How does an antibody grip a surface where lysines, arginines and acidic side chains lie among small greasy patches? Covering a nonpolar patch frees water, but covering a charge is costly unless it finds a partner. That is the problem posed by our target, the dimerisation domain of a bacterial protein from the glutamate/phenylalanine/leucine/valine/L-tryptophan dehydrogenase family.

Target sequence: MQPSLSLQVSIPVRMDDGSLKAFPAWRVHYDTSLGPAKGGVRFHPKVNQHEVTTLSFWMAVKCAVVGLPYGGGKGGVQVDAKALSSLERERLARGYIRAIADIMGPDRDIPAPDVNTDATVMGWMIDEYEQIVRG

Starting antibody Fv: VH: QVQLQQSRAELARPGASVKMSCKASGYDITSFSMQWVKQRPGQALEWIGYINPYIDKTKNNQKFKDKATLTADKSSSTAYMQLSSLTSDDSAVYYCARNYYGFDYWGQGTTLTVSS VL: DIVLTQSPAILSVTPGDSVSLSCRASQSVFSDLHWYQQRSHESPRLLITYADDLESGIPSRFSGNGSGTDFTLNINSVETEDFGMYFCQQGIDDPYTFGGGTKLEIK

In silico complex, binder last:
Amino acid sequence: MQPSLSLQVSIPVRMDDGSLKAFPAWRVHYDTSLGPAKGGVRFHPKVNQHEVTTLSFWMAVKCAVVGLPYGGGKGGVQVDAKALSSLERERLARGYIRAIADIMGPDRDIPAPDVNTDATVMGWMIDEYEQIVRG
Amino acid sequence: QVQLQQSRAELARPGASVKMSCKASGYDITSFSMQWVKQRPGQALEWIGYINPYIDKTKNNQKFKDKATLTADKSSSTAYMQLSSLTSDDSAVYYCARNYYGFDYWGQGTTLTVSS
Amino acid sequence: DIVLTQSPAILSVTPGDSVSLSCRASQSVFSDLHWYQQRSHESPRLLITYADDLESGIPSRFSGNGSGTDFTLNINSVETEDFGMYFCQQGIDDPYTFGGGTKLEIK
Repeated sequence: MQPSLSLQVSIPVRMDDGSLKAFPAWRVHYDTSLGPAKGGVRFHPKVNQHEVTTLSFWMAVKCAVVGLPYGGGKGGVQVDAKALSSLERERLARGYIRAIADIMGPDRDIPAPDVNTDATVMGWMIDEYEQIVRG
Repeated sequence: QVQLQQSRAELARPGASVKMSCKASGYDITSFSMQWVKQRPGQALEWIGYINPYIDKTKNNQKFKDKATLTADKSSSTAYMQLSSLTSDDSAVYYCARNYYGFDYWGQGTTLTVSS
Repeated sequence: DIVLTQSPAILSVTPGDSVSLSCRASQSVFSDLHWYQQRSHESPRLLITYADDLESGIPSRFSGNGSGTDFTLNINSVETEDFGMYFCQQGIDDPYTFGGGTKLEIK
């Protein structure tokens, strides 16, 4: 299974207690021949590169079968989100977008809602991307 | 404390429509998707679909595409499911559930009975 | 659709017995497999999330393991309040699906 782009990053987050913790994260573009990569981001403690790559492939196949003008994409952040405060989750979501900003954009990567991505996290990610693009 | 309070039992005739409610308290309804699940007596659970109230997006199991319509009212912290063109196969208990790393909170269920 | 097959359909035990309930997926769900308990006339209750992560407030006699396609729910020393139905559920791909259930009943 060979994606067109696979990015692995480590996202530093200032925790509420003042400590710094790093979270492994991924963004994969499987195939962009039909258009920009599209897919959500999974936040859970067992996510890994293999899962993210496979899900990006599933997304590419789904779009191709129905003729949608999107390639497959997927992201993941390895985290126990239930153990984080709301502020810590926000910093993580915004940190993820800052870490992958160079491979995002309407012609490259379109973030999409995912049933596993909490709705507030999607809002924070979209807001952070818009701030980066403006500034 | 998170709670999901569902509307009372419904009795309906074939061909009618019903609209059920699921009122959330103890958290912001826009923070998580709300799932809807059907359970006929003695049978397994069946996923109907979800609504994401933050971005106002729904997704239905293809099986329920023309049967169930999911909405939410953020100001009242209430999700709704409308079932249309009722048949006896729609007689079941219907649950709402929050999804956050699994369906972690469930409503008490609304029983729908469809009979002529 | 991803089919989840639970076995056995019915498991008859005496309180104090230890049991294992099986859930097999028709394709890999990675670790996105969750377990629920449903006592008679009650709503489902989340027991285990992501294959092996015990939900807050659930007794430690419950545990889960597995990944990919084969998953197990373990109940160490069954108590009288544990009788009822147990369902697995995958959340990796829509439509989300549930297993047919295992009924845990008193012998």

All structures and binding effects here are computed, not measured, and may be mistaken. Numbering is sequential along each chain. Binder residues carry VH or VL, and the rest belong to the target. Each trial is compared with the reference, the best design so far.

## Trial 1: VL 30 and 50

Problem: What does VL F30K + VL Y50L do?

Solution: Predicted binding is far weaker, and the variant cannot be placed reliably. In the reference, VL F30 in CDR-L1 covers H50, E51 and T54, while VL Y50 in CDR-L2 touches H44 and hydrogen-bonds to N116. Losing either ring could matter.

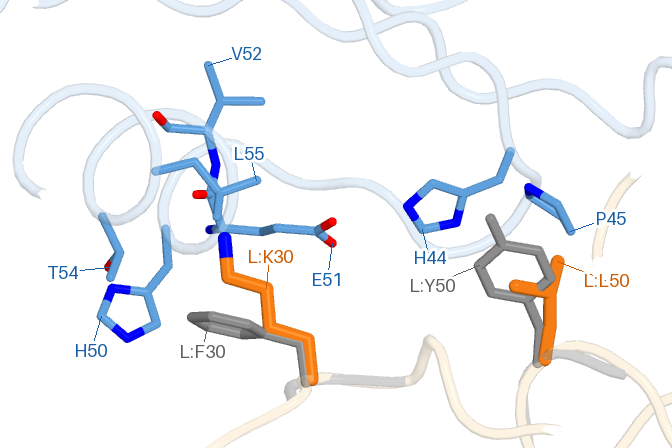
VL F30K + VL Y50L overlaid on the reference pose near H44, H50, E51 and T54, with old side chains gray, new ones orange and target residues blue. Each close-up shows one of several predicted models, with close polar atoms joined by dashes; the text goes by what most predictions agree on, which may be fewer bonds.

## Trial 2: VH 101 and VL 91

Problem: How does VH Y101H + VL G91S fare?

Solution: The pair is computed to be unfavorable. In CDR-H3, histidine keeps A81 and K82 but loses tyrosine's contacts with F43 and H44, including a hydrogen bond to the F43 backbone. The VL S91 backbone bonds to R42 and N116, apparently without compensating.

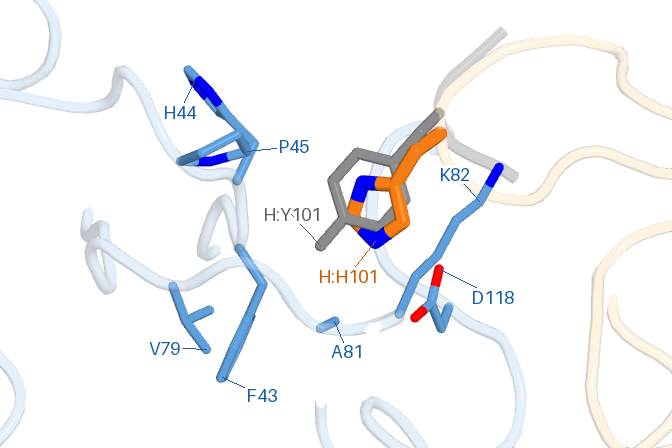
VH Y101H near F43, H44, A81 and K82.

## Trial 3: VH 32 and VL 31

Problem: What follows from VH F32Y + VL S31N?

Solution: Predicted binding is much weaker, with no trustworthy pose. Both changes add bulk, beside D118 and K46 respectively, but the old contacts do not explain so large an effect.

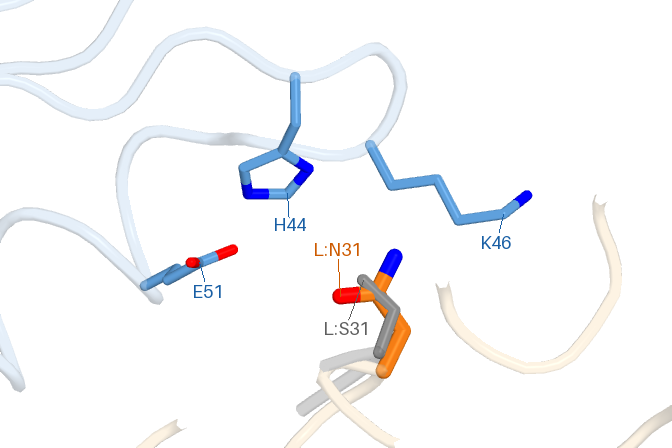
VL S31N overlaid on the reference pose near H44, K46 and E51.

## Trial 4: VH 100

Problem: What happens with VH Y100D?

Solution: Predicted binding is stronger, making this the new reference. The CDR-H3 tyrosine lay against K82 and D118. Aspartate still touches K82, bonds to it through its backbone and forms a salt bridge with R89. That pairing plausibly outweighs repulsion from D118.

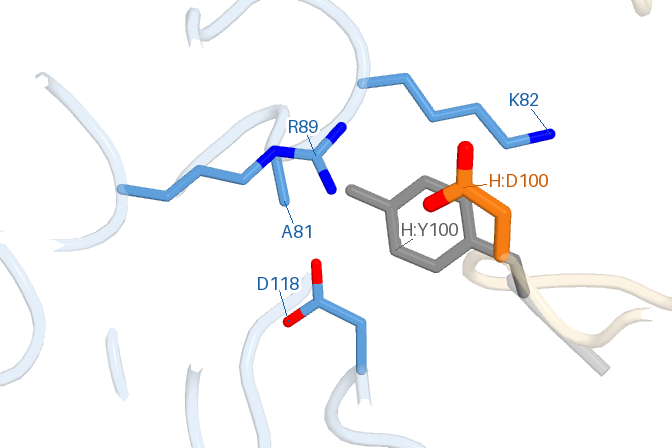
VH Y100D among A81, K82, R89 and D118.

## Trial 5: VH 101

Problem: What is the effect of VH Y101R?

Solution: It is computed to be unfavorable. Arginine pairs with D80 and keeps K82, but gives up F43, A81, N116 and a hydrogen bond to D118. VH D100 also loses its bridge to R89. One new charge pair seems a poor substitute for a well-surrounded ring.

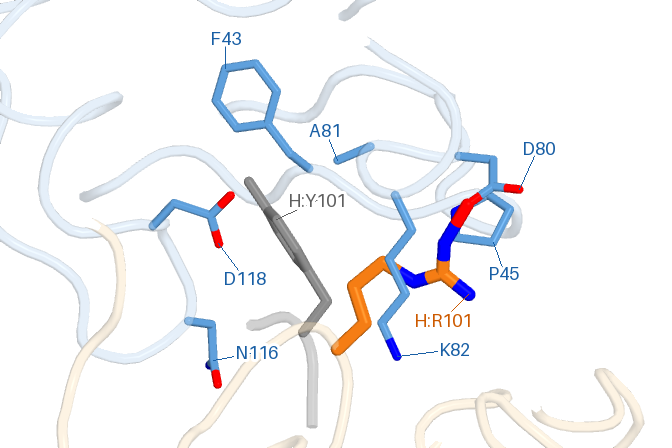
VH Y101R near F43, D80, K82 and D118.

## Trial 6: VH 32 and 57

Problem: Where does VH F32R + VH K57F lead?

Solution: The pair is computed to be favorable and joins the reference. In CDR-H2, phenylalanine replaces lysine against P113, and aromatic rings generally suit proline. In CDR-H1, the barely engaged VH F32 gives way to an arginine near the like-charged R89. The ring is easier to rationalize, but neither change is isolated.

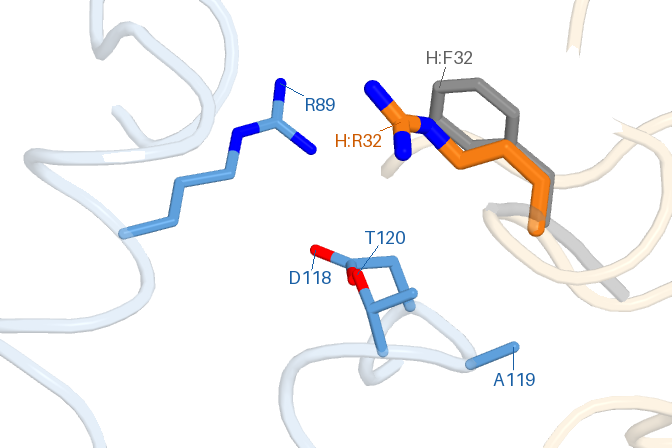
VH F32R near R89, D118, A119 and T120.

## Trial 7: VL 30 and 96

Problem: What about VL F30I + VL Y96A?

Solution: Predicted binding is far weaker. Isoleucine keeps E51 and T54 but trades H50 for L55. In CDR-L3, alanine loses the tyrosine's hold on V115, probably leaving a gap. The bridge from VH D100 to R89 also disappears.

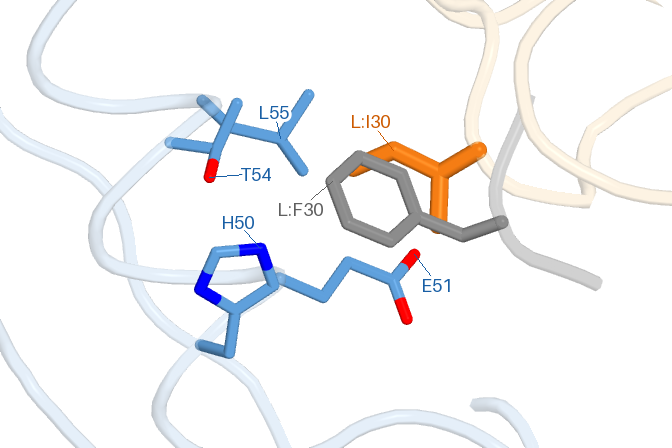
VL F30I against H50, E51, T54 and L55.

## Trial 8: VH 101 and VL 50

Problem: How does VH Y101R + VL Y50W compare?

Solution: Predicted binding is weaker. Arginine again reaches D80 while surrendering most of the tyrosine's contacts. VL W50 keeps H44, loses P45 and bonds through its backbone to K46. Trial 5 suggests the arginine could be enough to explain the decline.

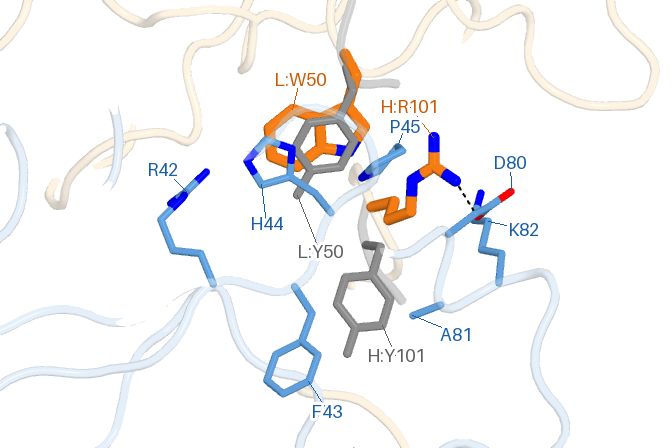
VH Y101R + VL Y50W near F43, H44, P45, D80 and K82.

## Trial 9: VL 31

Problem: What does VL S31A do?

Solution: The change is computed to be neutral and is not kept. Alanine rests against K46 as serine does, so the hydroxyl appears dispensable.

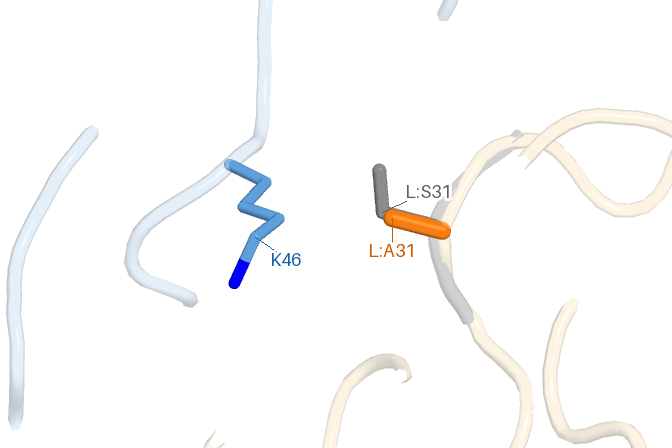
VL S31A beside K46.

## Trial 10: VH 57

Problem: What comes of VH F57Y?

Solution: Predicted binding is essentially unchanged, and VH F57 stays. Both rings lie against P113, and the added hydroxyl finds no target partner.

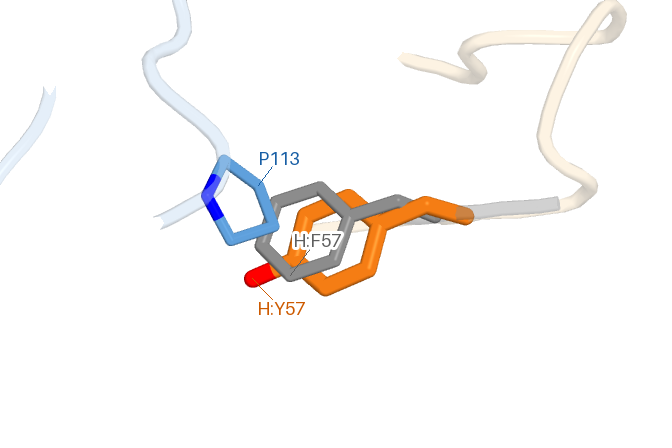
VH F57Y beside P113.

## Trial 11: VH 52

Problem: How does VH N52V fare?

Solution: It is computed to be unfavorable. Both side chains touch A119 from CDR-H2, so the contacts offer little explanation. Valine's branching, or its lack of a hydrogen-bonding amide, may be responsible.

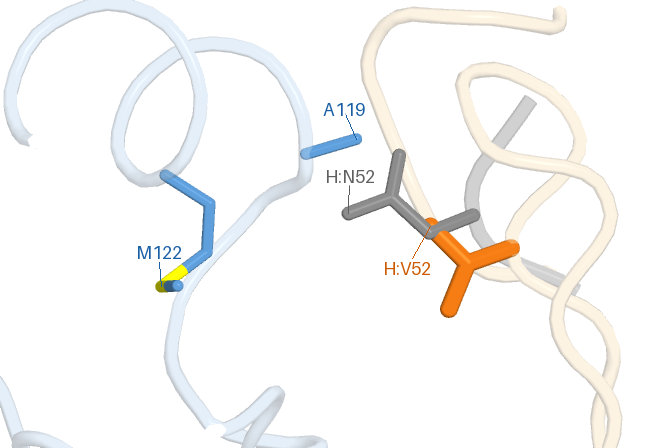
VH N52V near A119 and M122.

## Trial 12: VH 101 and VL 91

Problem: What happens with VH Y101K + VL G91P?

Solution: Predicted binding is much weaker, and no dependable pose emerges. Lysine removes a ring nestled among F43, A81, K82 and the N116–D118 loop. Proline restricts the CDR-L3 backbone where VL G91 bonds to R42 and N116. Either could be disruptive.

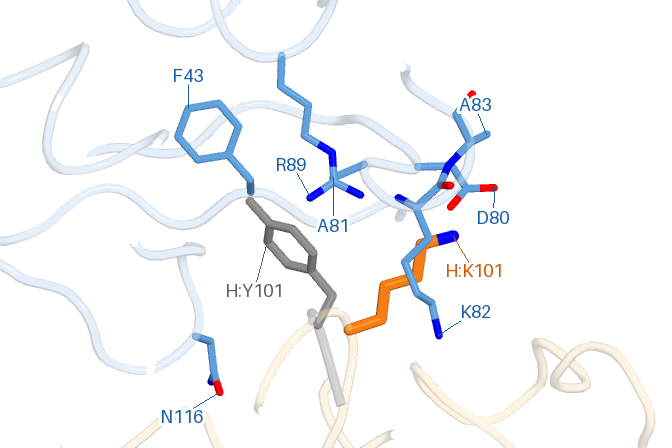
VH Y101K overlaid on the reference pose near F43, D80, K82 and N116.

## Trial 13: VH 100 and VL 96

Problem: What is the effect of VH D100Y + VL Y96L?

Solution: Predicted binding is stronger, and both changes carry forward. VL L96 keeps the V115 contact that alanine lost. The restored VH Y100 lies against K82 and D118 and hydrogen-bonds to R89, while VH R32 gains a salt bridge with D118.

This undoes trial 4, but in new surroundings. With VH R32 present, removing the aspartate may free D118 for that pairing, though the leucine could equally account for the gain.

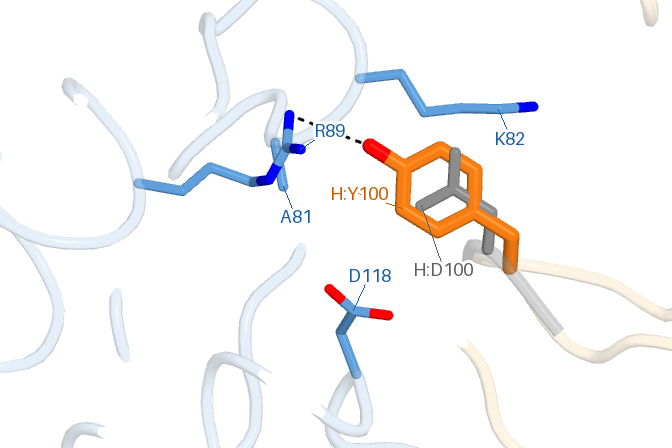
VH D100Y among A81, K82, R89 and D118.

## Trial 14: VL 50 and 93

Problem: Where does VL Y50W + VL D93Y lead?

Solution: The pair is computed to be unfavorable. Tryptophan repeats the tyrosine's contacts with H44 and K46. In CDR-L3, VL Y93 keeps W58 and adds L55 but forfeits the salt bridge to K62, which VL D94 takes over. VL I92 loses W58, suggesting the ring displaces useful packing.

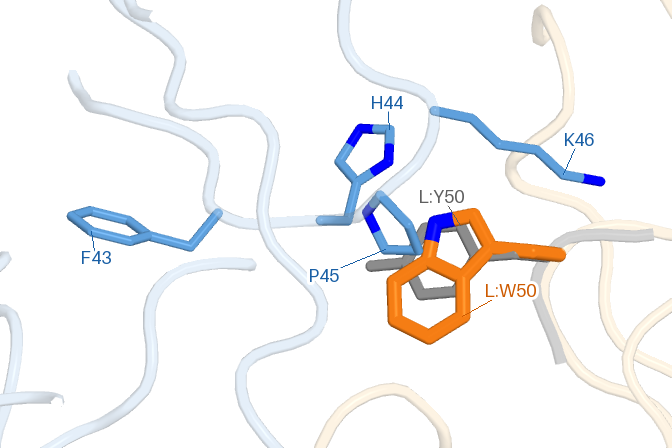
VL Y50W near F43, H44, P45 and K46.

## Trial 15: VH 31 and VL 31

Problem: What follows from VH S31R + VL S31Q?

Solution: Predicted binding holds level, so neither is kept. Where serine only grazes the target, VH R31 hydrogen-bonds to S86 and touches T120. VL Q31 still meets K46. The new contacts may only repay the cost of ordering longer side chains.

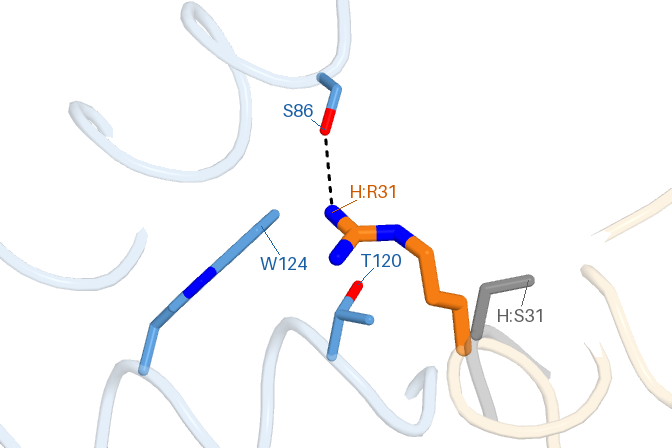
VH S31R near S86, T120 and W124.

## Trial 16: VH 101 and VL 93

Problem: How does VH Y101F + VL D93W compare?

Solution: The pair is computed to be strongly unfavorable. Phenylalanine keeps A81 and K82 but trades F43 for H44, and neighboring VH Y100 loses R89 and D118. VL W93 lies against L55 and W58, again leaving K62 to VL D94. Both sites may contribute.

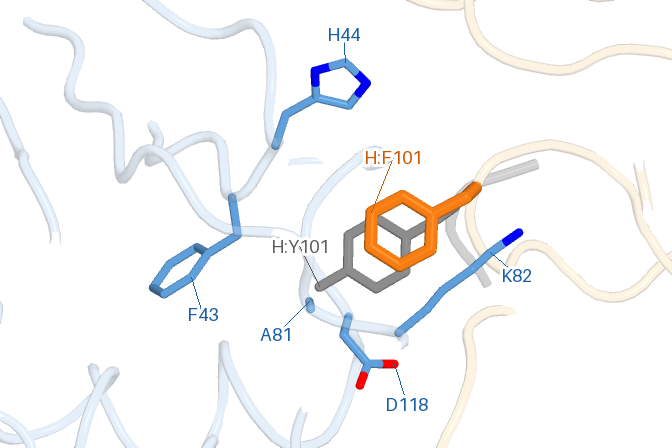
VH Y101F near F43, H44, A81, K82 and D118.

## Trial 17: VL 30 and 92

Problem: What does VL F30R + VL I92V do?

Solution: Predicted binding is far weaker, and the pose is uncertain. Arginine replaces the ring covering H50, E51 and T54, while valine shortens the CDR-L3 side chain that reaches E51, L55 and W58. Together they probably undercut packing along the same helix.

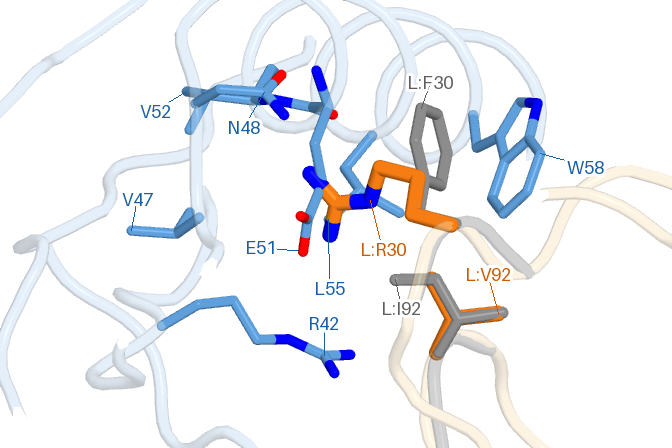
VL F30R + VL I92V overlaid on the reference pose near R42, E51, L55 and W58.

## What this target wants

The best design comes from trial 13 and differs from the start by VH F32R + VH K57F + VL Y96L. Its predicted binding is far stronger, and its interface is modelled with confidence.

Final sequence: VH: QVQLQQSRAELARPGASVKMSCKASGYDITSRSMQWVKQRPGQALEWIGYINPYIDFTKNNQKFKDKATLTADKSSSTAYMQLSSLTSDDSAVYYCARNYYGFDYWGQGTTLTVSS VL: DIVLTQSPAILSVTPGDSVSLSCRASQSVFSDLHWYQQRSHESPRLLITYADDLESGIPSRFSGNGSGTDFTLNINSVETEDFGMYFCQQGIDDPLTFGGGTKLEIK

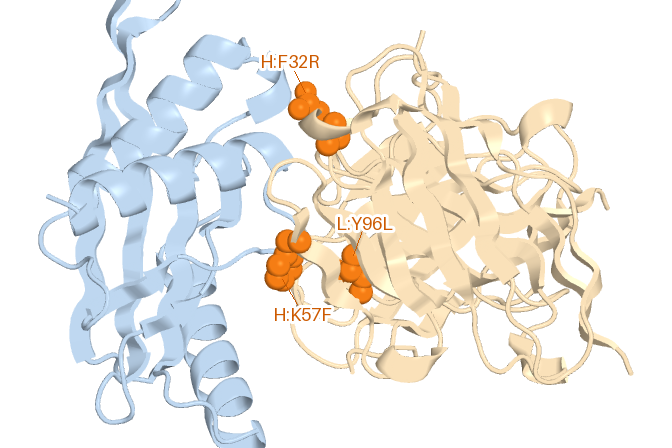
The whole final complex, with the target pale blue, the binder pale orange and side chains that differ from the start as orange spheres.

The predictions favor nonpolar cover at several spots: VL F30 and VL I92 on the helix from H50 to W58, leucine at VL 96 against V115, and phenylalanine or tyrosine at VH 57 against P113. They also favor tyrosine at VH 101, among F43, A81 and K82. Every variant replacing VH Y101 or VL F30 fares worse, though only VH Y101R is tested alone.

Polar groups need partners. In the best model, VL D32, VL D52, VL E55 and VL D93 pair with R42, K46, K82 and K62 respectively. VH R32 meets D118, with VH Y100 bonding to R89, although aspartate at VH 100 is favored in the starting context. VH N52 bonds to the A119 backbone, as VL G91 does through its own backbone to R42 and N116.

VH 31 tolerates arginine, and VL 31 alanine or glutamine, without predicted gain. The predictions argue against valine at VH 52 and positive charge at VH 101. On evidence from paired changes only, they also discourage positive charge at VL 30, large rings at VL 93, proline at VL 91 and alanine at VL 96.